Edits to a minibinder against POP5

The target is ribonuclease P/MRP protein subunit POP5 from Batrachochytrium dendrobatidis.

Target sequence: MVRFKNRYLLCEIIFENGKISESLNLYQILNAIKESLSTNFGVFGLGVLAISLQVKYFNPFTGLAIVRVNRDYMRLVWACVSLITAINKRICMVKVVHVGGTIKLVQSQAIKYNQTIISKLRSDLVLSGN

Starting binder sequence: EEYEYMSKEEFEDMMDELAEELKDAFEKLIKKVKSSEEKKLFRALERNQISMLRRWRQKNANSSSSKKRLIIKIWKGAIAELKRIAKQ

Computed backbone of the complex, before any changes:
């Protein structure tokens, strides 16, 4: 019996001017990815690529999401995710910052990356001057 | 702000350069892909994205300088991601 292998993409969603929206949810992220797959690959995008697509985690305060994809289609999904230019009508950029074979490893990387994001935000607040 | 100033001509020139960089990024990625079926999908994606970049160029030639710079940043980010995918 052939076992499917998955990959987990740790994605940073960066909105214009760094704004954060508490109203953004996991389903909106999933729908944005599905829309990108449909726009770029049509029936193949929705019928094949989206079947194993899941958004496992989304933190609207850091913009970090974890996306589960089939290993065999990882490059196609990664490309479509990176080409997303808007979510919920808000202009954004998506960067895949880590790729892992298990959810546990990627969750660990998300925690580390969250700390990096938070540290950068504190530095940008100009609490210590320029 | 001075860093926000960007003329229509300057924006169009930068977008034209990004179109060539986008083509180059896709070509490098396609060379790394072994499946002929996956190659066809990436070629379709390339055509769609070049077309989309050109539409953004046309529609935003008279947009504010800050929007023009945002658009440039978005496409540079996308190109960088394609290059990273090619290394996988």
């Amino acid at each position: 019996m052939v076992r499917f292998k998955n990959r987990y993409l740790l994605c940073e969603i960066i909105f214009e001017n760094g704004k954060i929206s508490e109203s953004l949810n996991l389903y909106q992220i999933l729908n944005a990815i599905k829309e990108s797959l449909s726009t770029n690959f049509g029936v193949f995008g929705l019928g094949v690529l989206a079947i194993s697509l899941q958004v496992k985690y989304f933190n609207p305060f850091t913009g970090l999401a974890i996306v589960r994809v089939n290993r065999d289609y990882m490059r196609l999904v990664w490309a479509c995710v990176s080409l997303i230019t808007a979510i919920n009508k808000r202009i954004c950029m998506v960067k895949v910052v880590h790729v892992g074979g298990t959810i546990k490893l990627v969750q660990s990387q998300a925690i580390k990356y969250n700390q990096t994001i938070i540290s950068k935000l504190r530095s940008d607040l100009v609490l210590s001057g320029n | 702000e001075e860093y926000e100033y960007m003329s229509k001509e300057e924006f169009e020139d930068m977008m034209d350069e990004l179109a060539e960089e986008l083509k180059d990024a896709f070509e490098k990625l396609i060379k790394k892909v072994k499946s002929s079926e996956e190659k066809k999908l990436f070629r379709a994606l390339e055509r769609n994205q070049i077309s989309m970049l050109r539409r953004w160029r046309q529609k935003n030639a008279n947009s504010s300088s800050s929007k023009k710079r945002l658009i440039i940043k978005i496409w540079k980010g996308a190109i960088a991601e394609l290059k990273r995918i090619a290394k996988q």

All structures and outcomes here are computed predictions, and none has been checked by experiment.

1. With the starting design as the parent, the first mutant had alanine in place of Leu70, a residue of binder helix 3 that touched the target's loop residues Glu16 and Ile91. The modelled interaction was essentially unchanged, and the parent was kept. Alanine reached only Glu16, which suggests that leucine's contact with Ile91 had contributed little.

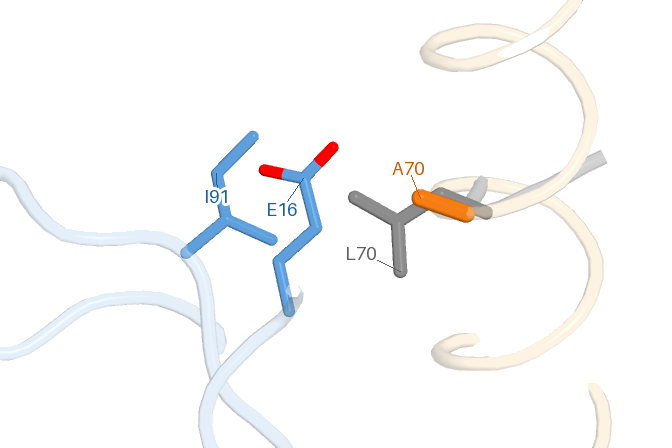
Alanine (new side chain, orange) in place of Leu70 (old side chain, gray), with the target's Glu16 and Ile91 in blue. Each close-up shows one of several predicted models, with close polar atoms joined by dashes; the text counts only contacts that most of the models share.

2. Lysine went in place of Leu41, which extended from binder helix 2 to the target's Phe41, Phe44 and Leu76. The prediction hardly moved, so leucine stayed. Lysine lost Phe44 but still touched the other two, probably because the carbon stretch of its side chain can substitute for a hydrophobic residue.

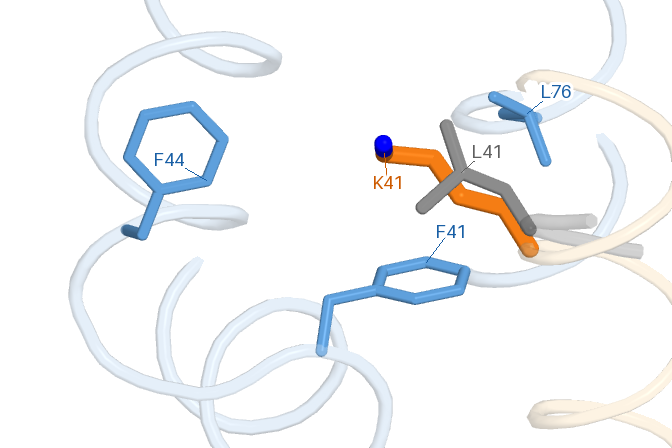
Lysine in place of Leu41, beside the target's Phe41, Phe44 and Leu76.

3. This mutant combined tyrosine in place of Leu45 with leucine in place of Ala78. Leu45, in binder helix 2, lay against the target's Asn40, Phe41 and Leu83, while Ala78, in helix 3, only grazed the target's Ser82 and Leu83. The modelled interface deteriorated sharply, and both edits were dropped. No reliable bound arrangement emerged. Two larger side chains near Leu83 may have crowded the interface, although either edit alone could have been responsible.

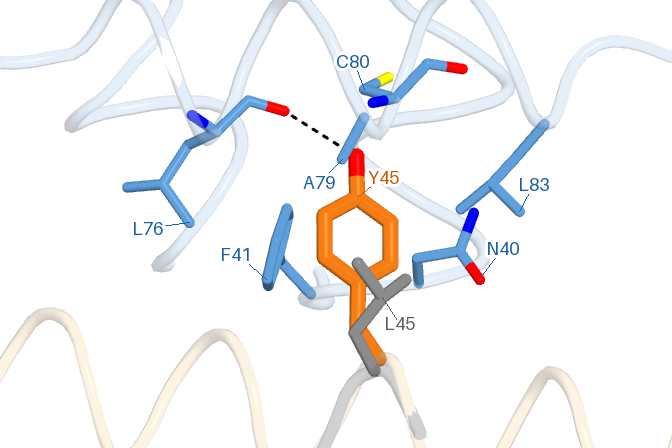
Tyrosine in place of Leu45, with the target's Asn40, Phe41, Leu76, Ala79, Cys80 and Leu83.

4. Next came valine in place of Leu45, together with tyrosine in place of Ile85, which rested in binder helix 3 against the target's Arg75, Trp78 and Ala79. The pair was predicted to weaken binding greatly and was discarded. The binder could not be placed with confidence. Valine may have been too short to span the gap to the target's Phe41 and Leu83, or tyrosine too bulky for isoleucine's site.

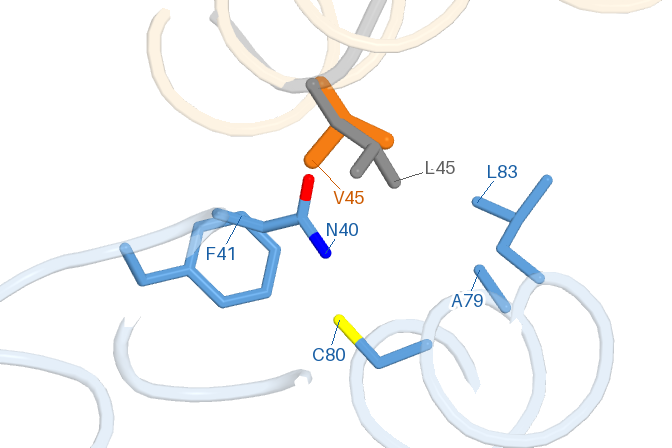
Valine in place of Leu45, laid onto the earlier design's pose, with the target's Asn40, Phe41, Ala79, Cys80 and Leu83.

5. Threonine was tried in place of Trp56, a residue of binder helix 2 that touched the target's Thr85. The mutant came out level with the parent in the prediction and was not retained. Threonine made no lasting contact with the target, so the large indole ring had apparently been adding little.

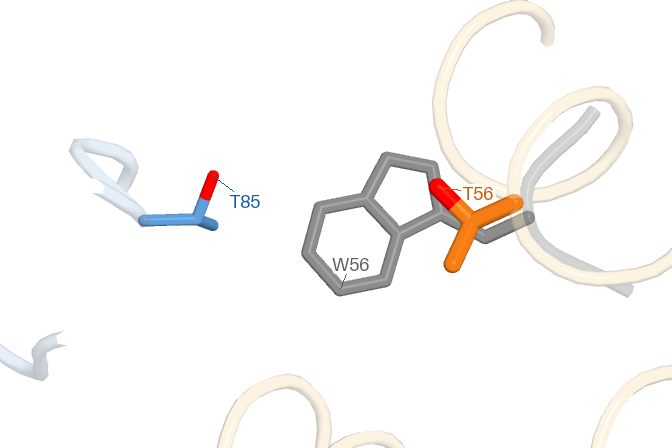
Threonine in place of Trp56, near the target's Thr85.

6. The next edit put asparagine in place of Gln49, which reached from binder helix 2 to hydrogen-bond with the target's Asn40 and touch its Leu83. The modelled interaction got stronger, and this mutant became the parent. Asparagine kept both contacts with a side chain one carbon shorter. Elsewhere, the binder's Leu45 gained the target's Ala79 and Cys80, and the binder's Ile74 gained Cys92, although the binder's Glu81 lost a hydrogen bond to Ser82. The shorter amide may have let the helices settle closer.

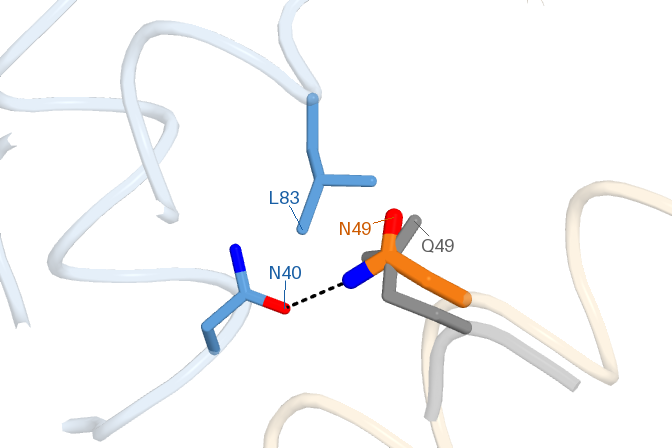
Asparagine in place of Gln49, with the target's Asn40 and Leu83.

7. Binder helix 2 received leucine in place of Glu38 and asparagine in place of Leu45. Glu38 had touched the target's Leu76, and Leu45 now sat among its Asn40, Phe41, Ala79, Cys80 and Leu83. This mutant came out far behind in the prediction and was set aside. It had no dependable pose. Burying a polar amide in the largely hydrophobic site of Leu45 was a plausible cause, though the edits were not separated.

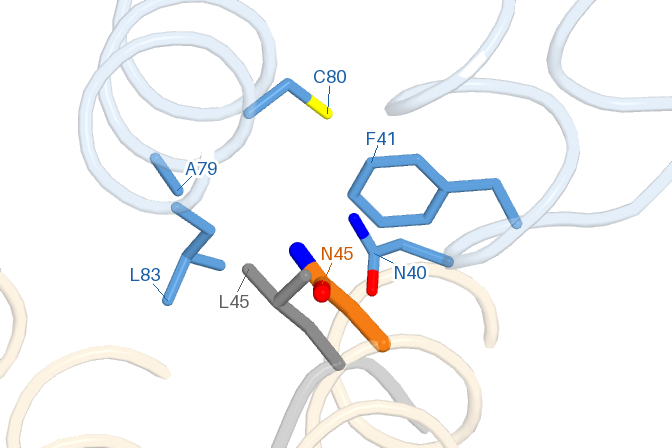
Asparagine in place of Leu45, among the target's Asn40, Phe41, Ala79, Cys80 and Leu83.

8. Binder helix 3 took isoleucine in place of Gly77 and valine in place of Glu81. Gly77 had only brushed the target's Met93, whereas Glu81 hydrogen-bonded to the target's Trp78 and Val96 backbone and touched Ser82 and Lys95. The modelled interaction got much weaker, and the parent stood. Isoleucine found no steady partner, and valine touched Trp78 and Ser82 without hydrogen bonding. The binder's Asn48 and Asn49 also lost their bonds to the target's Asn40. Losing the polar anchor at 81 could explain this, as could added bulk at 77.

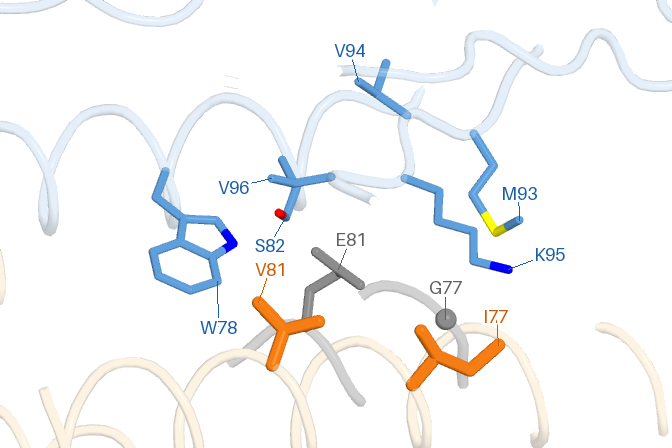
Valine in place of Glu81 and isoleucine in place of Gly77, with the target's Trp78, Ser82 and Met93 to Val96.

9. Phenylalanine went in place of the binder's Asn49, the hydrogen-bond partner of the target's Asn40 and a neighbour of its Leu83. The edit was predicted to weaken binding, so asparagine remained. The ring touched both residues but could not supply the hydrogen bond. The binder's Asn48 also lost its bond to the Asn40 backbone, and the binder's Leu45 parted from Leu83. This site seemed to suit a small polar group better than a broad hydrophobic one.

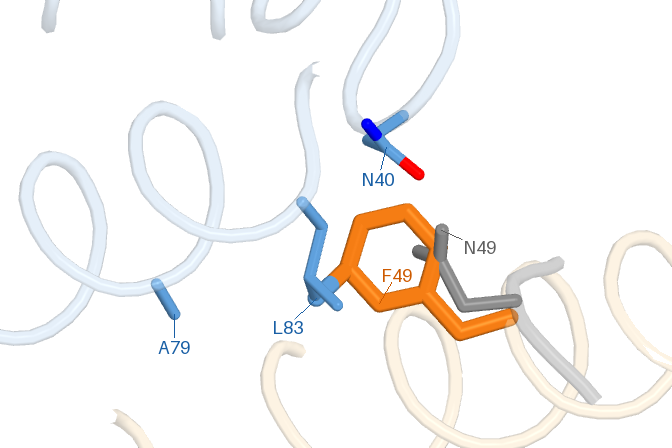
Phenylalanine in place of Asn49, with the target's Asn40, Ala79 and Leu83.

10. This mutant carried tyrosine in place of Phe42, whose ring in binder helix 2 met the target's Arg75 and Leu76. The modelled interface neither improved nor deteriorated appreciably, and the edit was left out. Tyrosine stayed against Leu76 and hydrogen-bonded to its backbone, but no longer touched Arg75. With the binder's Asn48 also losing its bond to the target's Asn40, gains and losses may have cancelled.

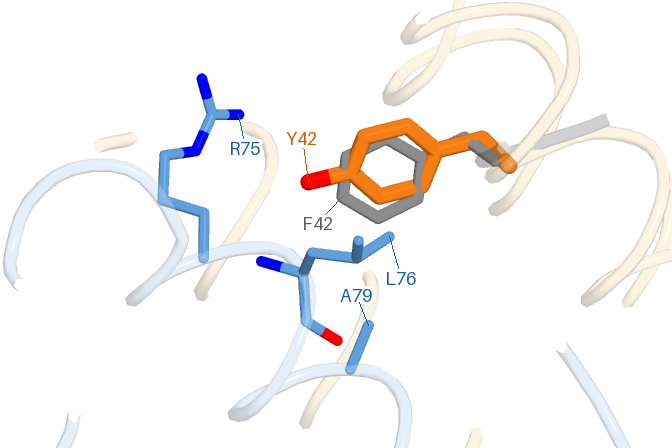
Tyrosine in place of Phe42, with the target's Arg75, Leu76 and Ala79.

11. Binder helix 3 was given phenylalanine in place of Leu70 and glutamine in place of Glu81. Leu70 had touched the target's Glu16 and Ile91, and Glu81 had hydrogen-bonded to its Trp78 and Val96 backbone while touching Ser82 and Lys95. The modelled interface improved, and both edits passed into the new parent. Phenylalanine kept leucine's partners and added the target's Ile14, Phe15 and Cys92. Glutamine preserved the hydrogen bonds and lay against Val96 instead of Lys95. The binder's Lys67, Ile71 and Lys73 also gained contacts, while a few were lost elsewhere. Wider coverage by the ring or a neutral amide that is easier to bury could have helped, but neither was tested alone.

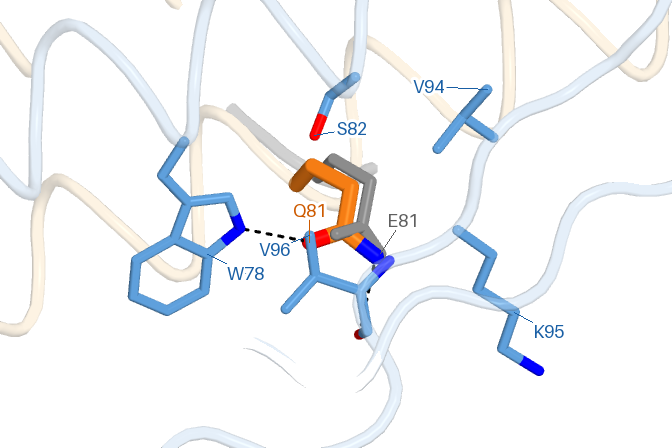
Glutamine in place of Glu81, with the target's Trp78, Ser82, Val94, Lys95 and Val96.

12. Tyrosine was put in place of the binder's Trp56, which by now touched the target's Ile91 as well as Thr85. Predicted binding stayed about the same, and the parent was kept. Tyrosine hydrogen-bonded to Thr85 but gave up Ile91. As with threonine earlier, the choice of side chain here seemed to matter little.

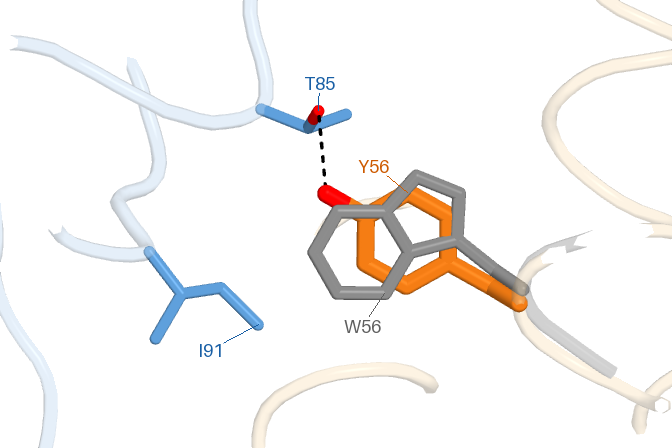
Tyrosine in place of Trp56, with the target's Thr85 and Ile91.

13. Leucine went in place of Ala44, which sat in binder helix 2 just within reach of the target's Asn40. The result was a near tie in the prediction, and alanine stayed. Leucine reached the target's Phe41, and the binder's Asn48 regained a bond to the Asn40 backbone. Why these additions brought no benefit was unclear.

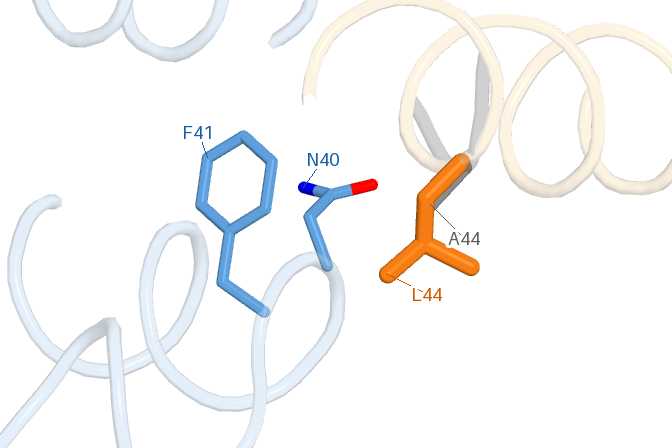
Leucine in place of Ala44, near the target's Asn40 and Phe41.

14. The next mutant paired tryptophan in place of Asn49 with glutamate in place of Ile85. The binder's Asn49 had bonded to the target's Asn40, and its Ile85 had nestled among the target's Arg75, Trp78 and Ala79. Predicted binding weakened severely, and neither edit survived. No trustworthy pose was found. Tryptophan may have repeated the difficulty seen with phenylalanine at 49, while glutamate would have brought charge into a hydrophobic contact, even with Arg75 nearby.

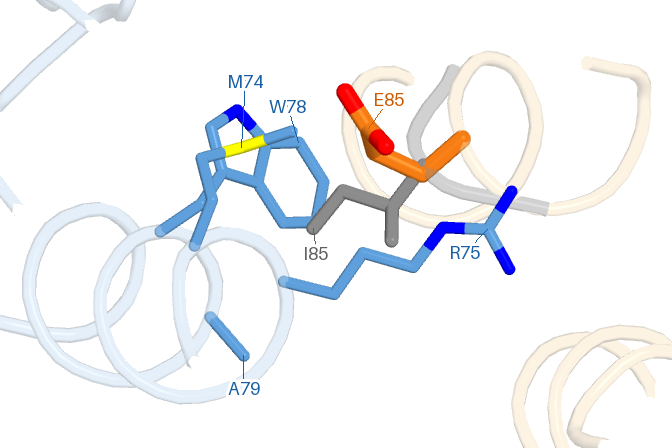
Glutamate in place of Ile85, with the target's Met74, Arg75, Trp78 and Ala79.

15. Glutamine in place of Ala44 was combined with histidine in place of Lys67. The binder's Ala44 had skimmed the target's Asn40, and Lys67, in helix 3, had touched the target's Glu16 and bonded to it through its own backbone. The modelled interaction held steady, and the parent was unchanged. Glutamine hydrogen-bonded to the Asn40 backbone, while histidine bonded to Glu16 and touched Ile91, which the binder's Ile71 let go. Such bonds may have done little more than replace bonds to water.

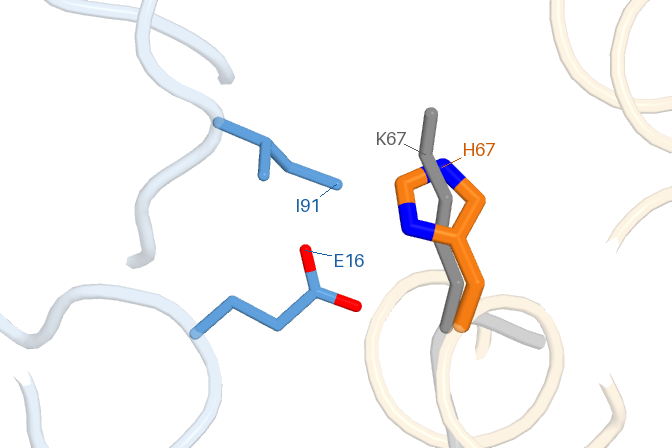
Histidine in place of Lys67, with the target's Glu16 and Ile91.

16. In binder helix 3, arginine went in place of Gln81 and isoleucine in place of Arg84. Both old residues had hydrogen-bonded to the target's Val96 backbone; Gln81 also bonded to its Trp78, against which Arg84 rested. The mutant came out behind in the prediction and was dropped. Arginine touched only Ser82 and isoleucine only Trp78. The loss of those hydrogen bonds was the likely cost, though it could not be divided between the edits.

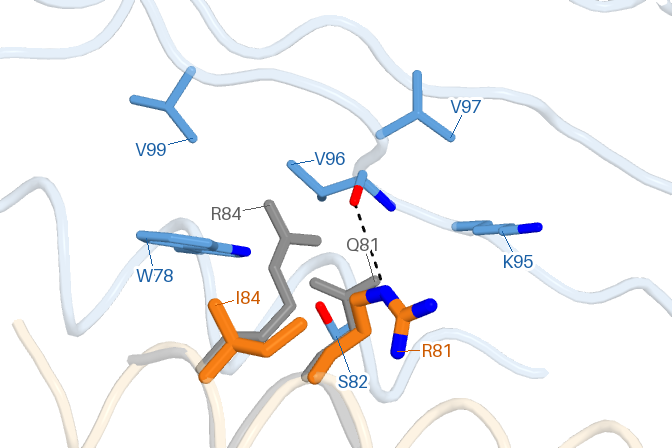
Arginine in place of Gln81 and isoleucine in place of Arg84, with the target's Trp78, Ser82, Lys95, Val96, Val97 and Val99.

17. Phenylalanine was tried in place of the binder's Glu38, which in this parent formed a salt bridge with the target's Arg75 and touched Leu76. The modelled interface was about as good as before, and glutamate was retained. The ring met the target's Tyr73 instead. The salt bridge therefore appeared dispensable, or the aromatic contact made up for it.

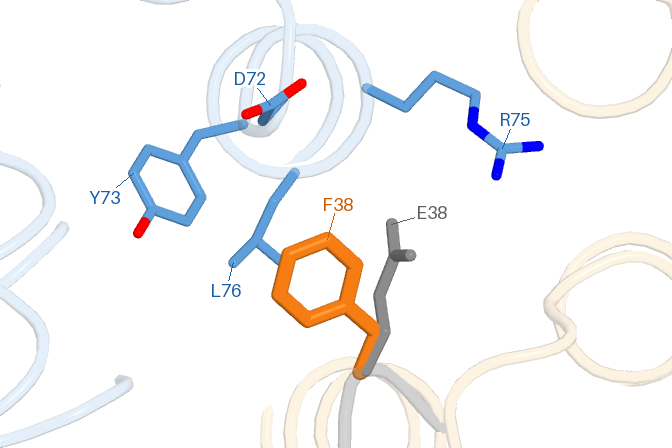
Phenylalanine in place of Glu38, with the target's Asp72, Tyr73, Arg75 and Leu76.

18. This mutant had leucine in place of Val33 and methionine in place of Trp56. Val33, in a binder loop, scarcely reached the target's Arg75, while Trp56 touched its Thr85 and Ile91. No real change in binding was predicted, and the edits were not kept. Leucine settled against Arg75, and methionine held Thr85 alone. Small gains and losses around the interface probably balanced.

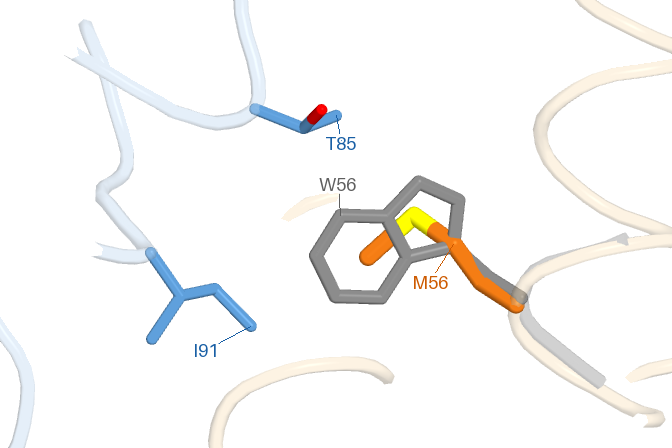
Methionine in place of Trp56, with the target's Thr85 and Ile91.

19. Methionine went in place of the binder's Phe42, which lay against the target's Arg75 and Leu76. Mutant and parent finished roughly even in the prediction, so phenylalanine stayed. Methionine kept both contacts, suggesting that a sizeable hydrophobic side chain sufficed here without an aromatic ring.

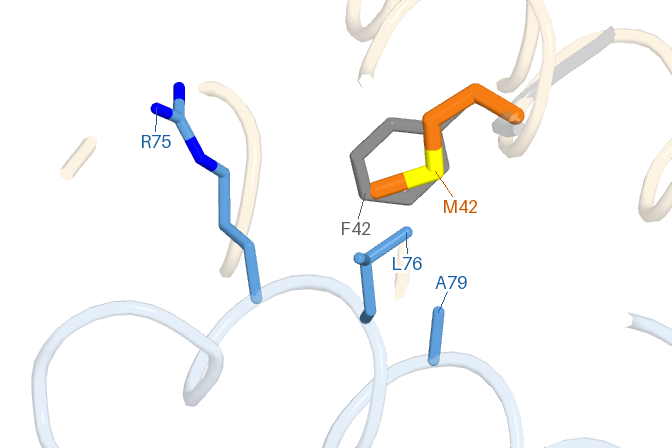
Methionine in place of Phe42, with the target's Arg75, Leu76 and Ala79.

The best design was mutant 11, carrying asparagine in place of Gln49, phenylalanine in place of Leu70 and glutamine in place of Glu81. It came out far ahead of the starting design in the prediction, with a confidently modelled interface.

Final binder sequence: EEYEYMSKEEFEDMMDELAEELKDAFEKLIKKVKSSEEKKLFRALERNNISMLRRWRQKNANSSSSKKRFIIKIWKGAIAQLKRIAKQ

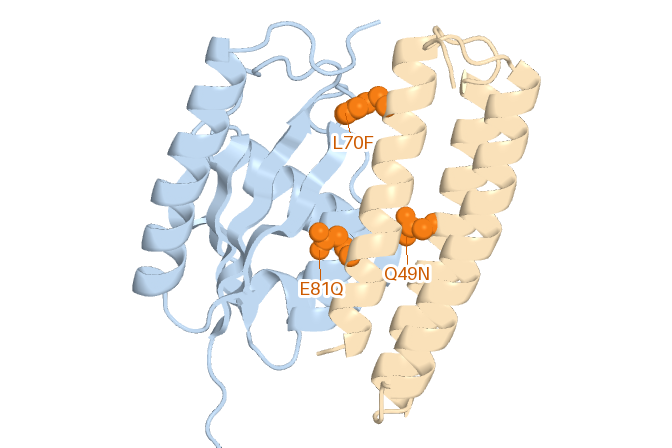
The final complex, with the target in pale blue, the binder in pale orange and the side chains that differ from the start as orange spheres.

For this target, the predictions favor a hydrophobic centre flanked by well-fitted hydrogen bonds. Binder position 45 appears to need a leucine-sized side chain against the target's Phe41, Ala79 and Leu83, and position 85 one like isoleucine against Trp78 and Ala79. Every mutant altering either was predicted to bind far more weakly, though each carried a second edit. On one flank, the predictions favor a short amide at binder position 49 for the target's Asn40. On the other, they favor glutamine at 81 and arginine at 84, bonding to the target's Val96 backbone, with glutamine also engaging Trp78. Phenylalanine at 70, covering the target's Ile14, Phe15, Ile91 and Cys92, was favored in combination with that glutamine.

Binder positions 38, 41, 42, 44, 56 and 67 tolerated substitutions without predicted gain, even when new contacts formed. The predictions argue against large aromatic residues at 49 and, more tentatively, against changing the size or polarity of 45 and 85, adding bulk at 77 or 78, and giving up the hydrogen bonds made from 81 and 84.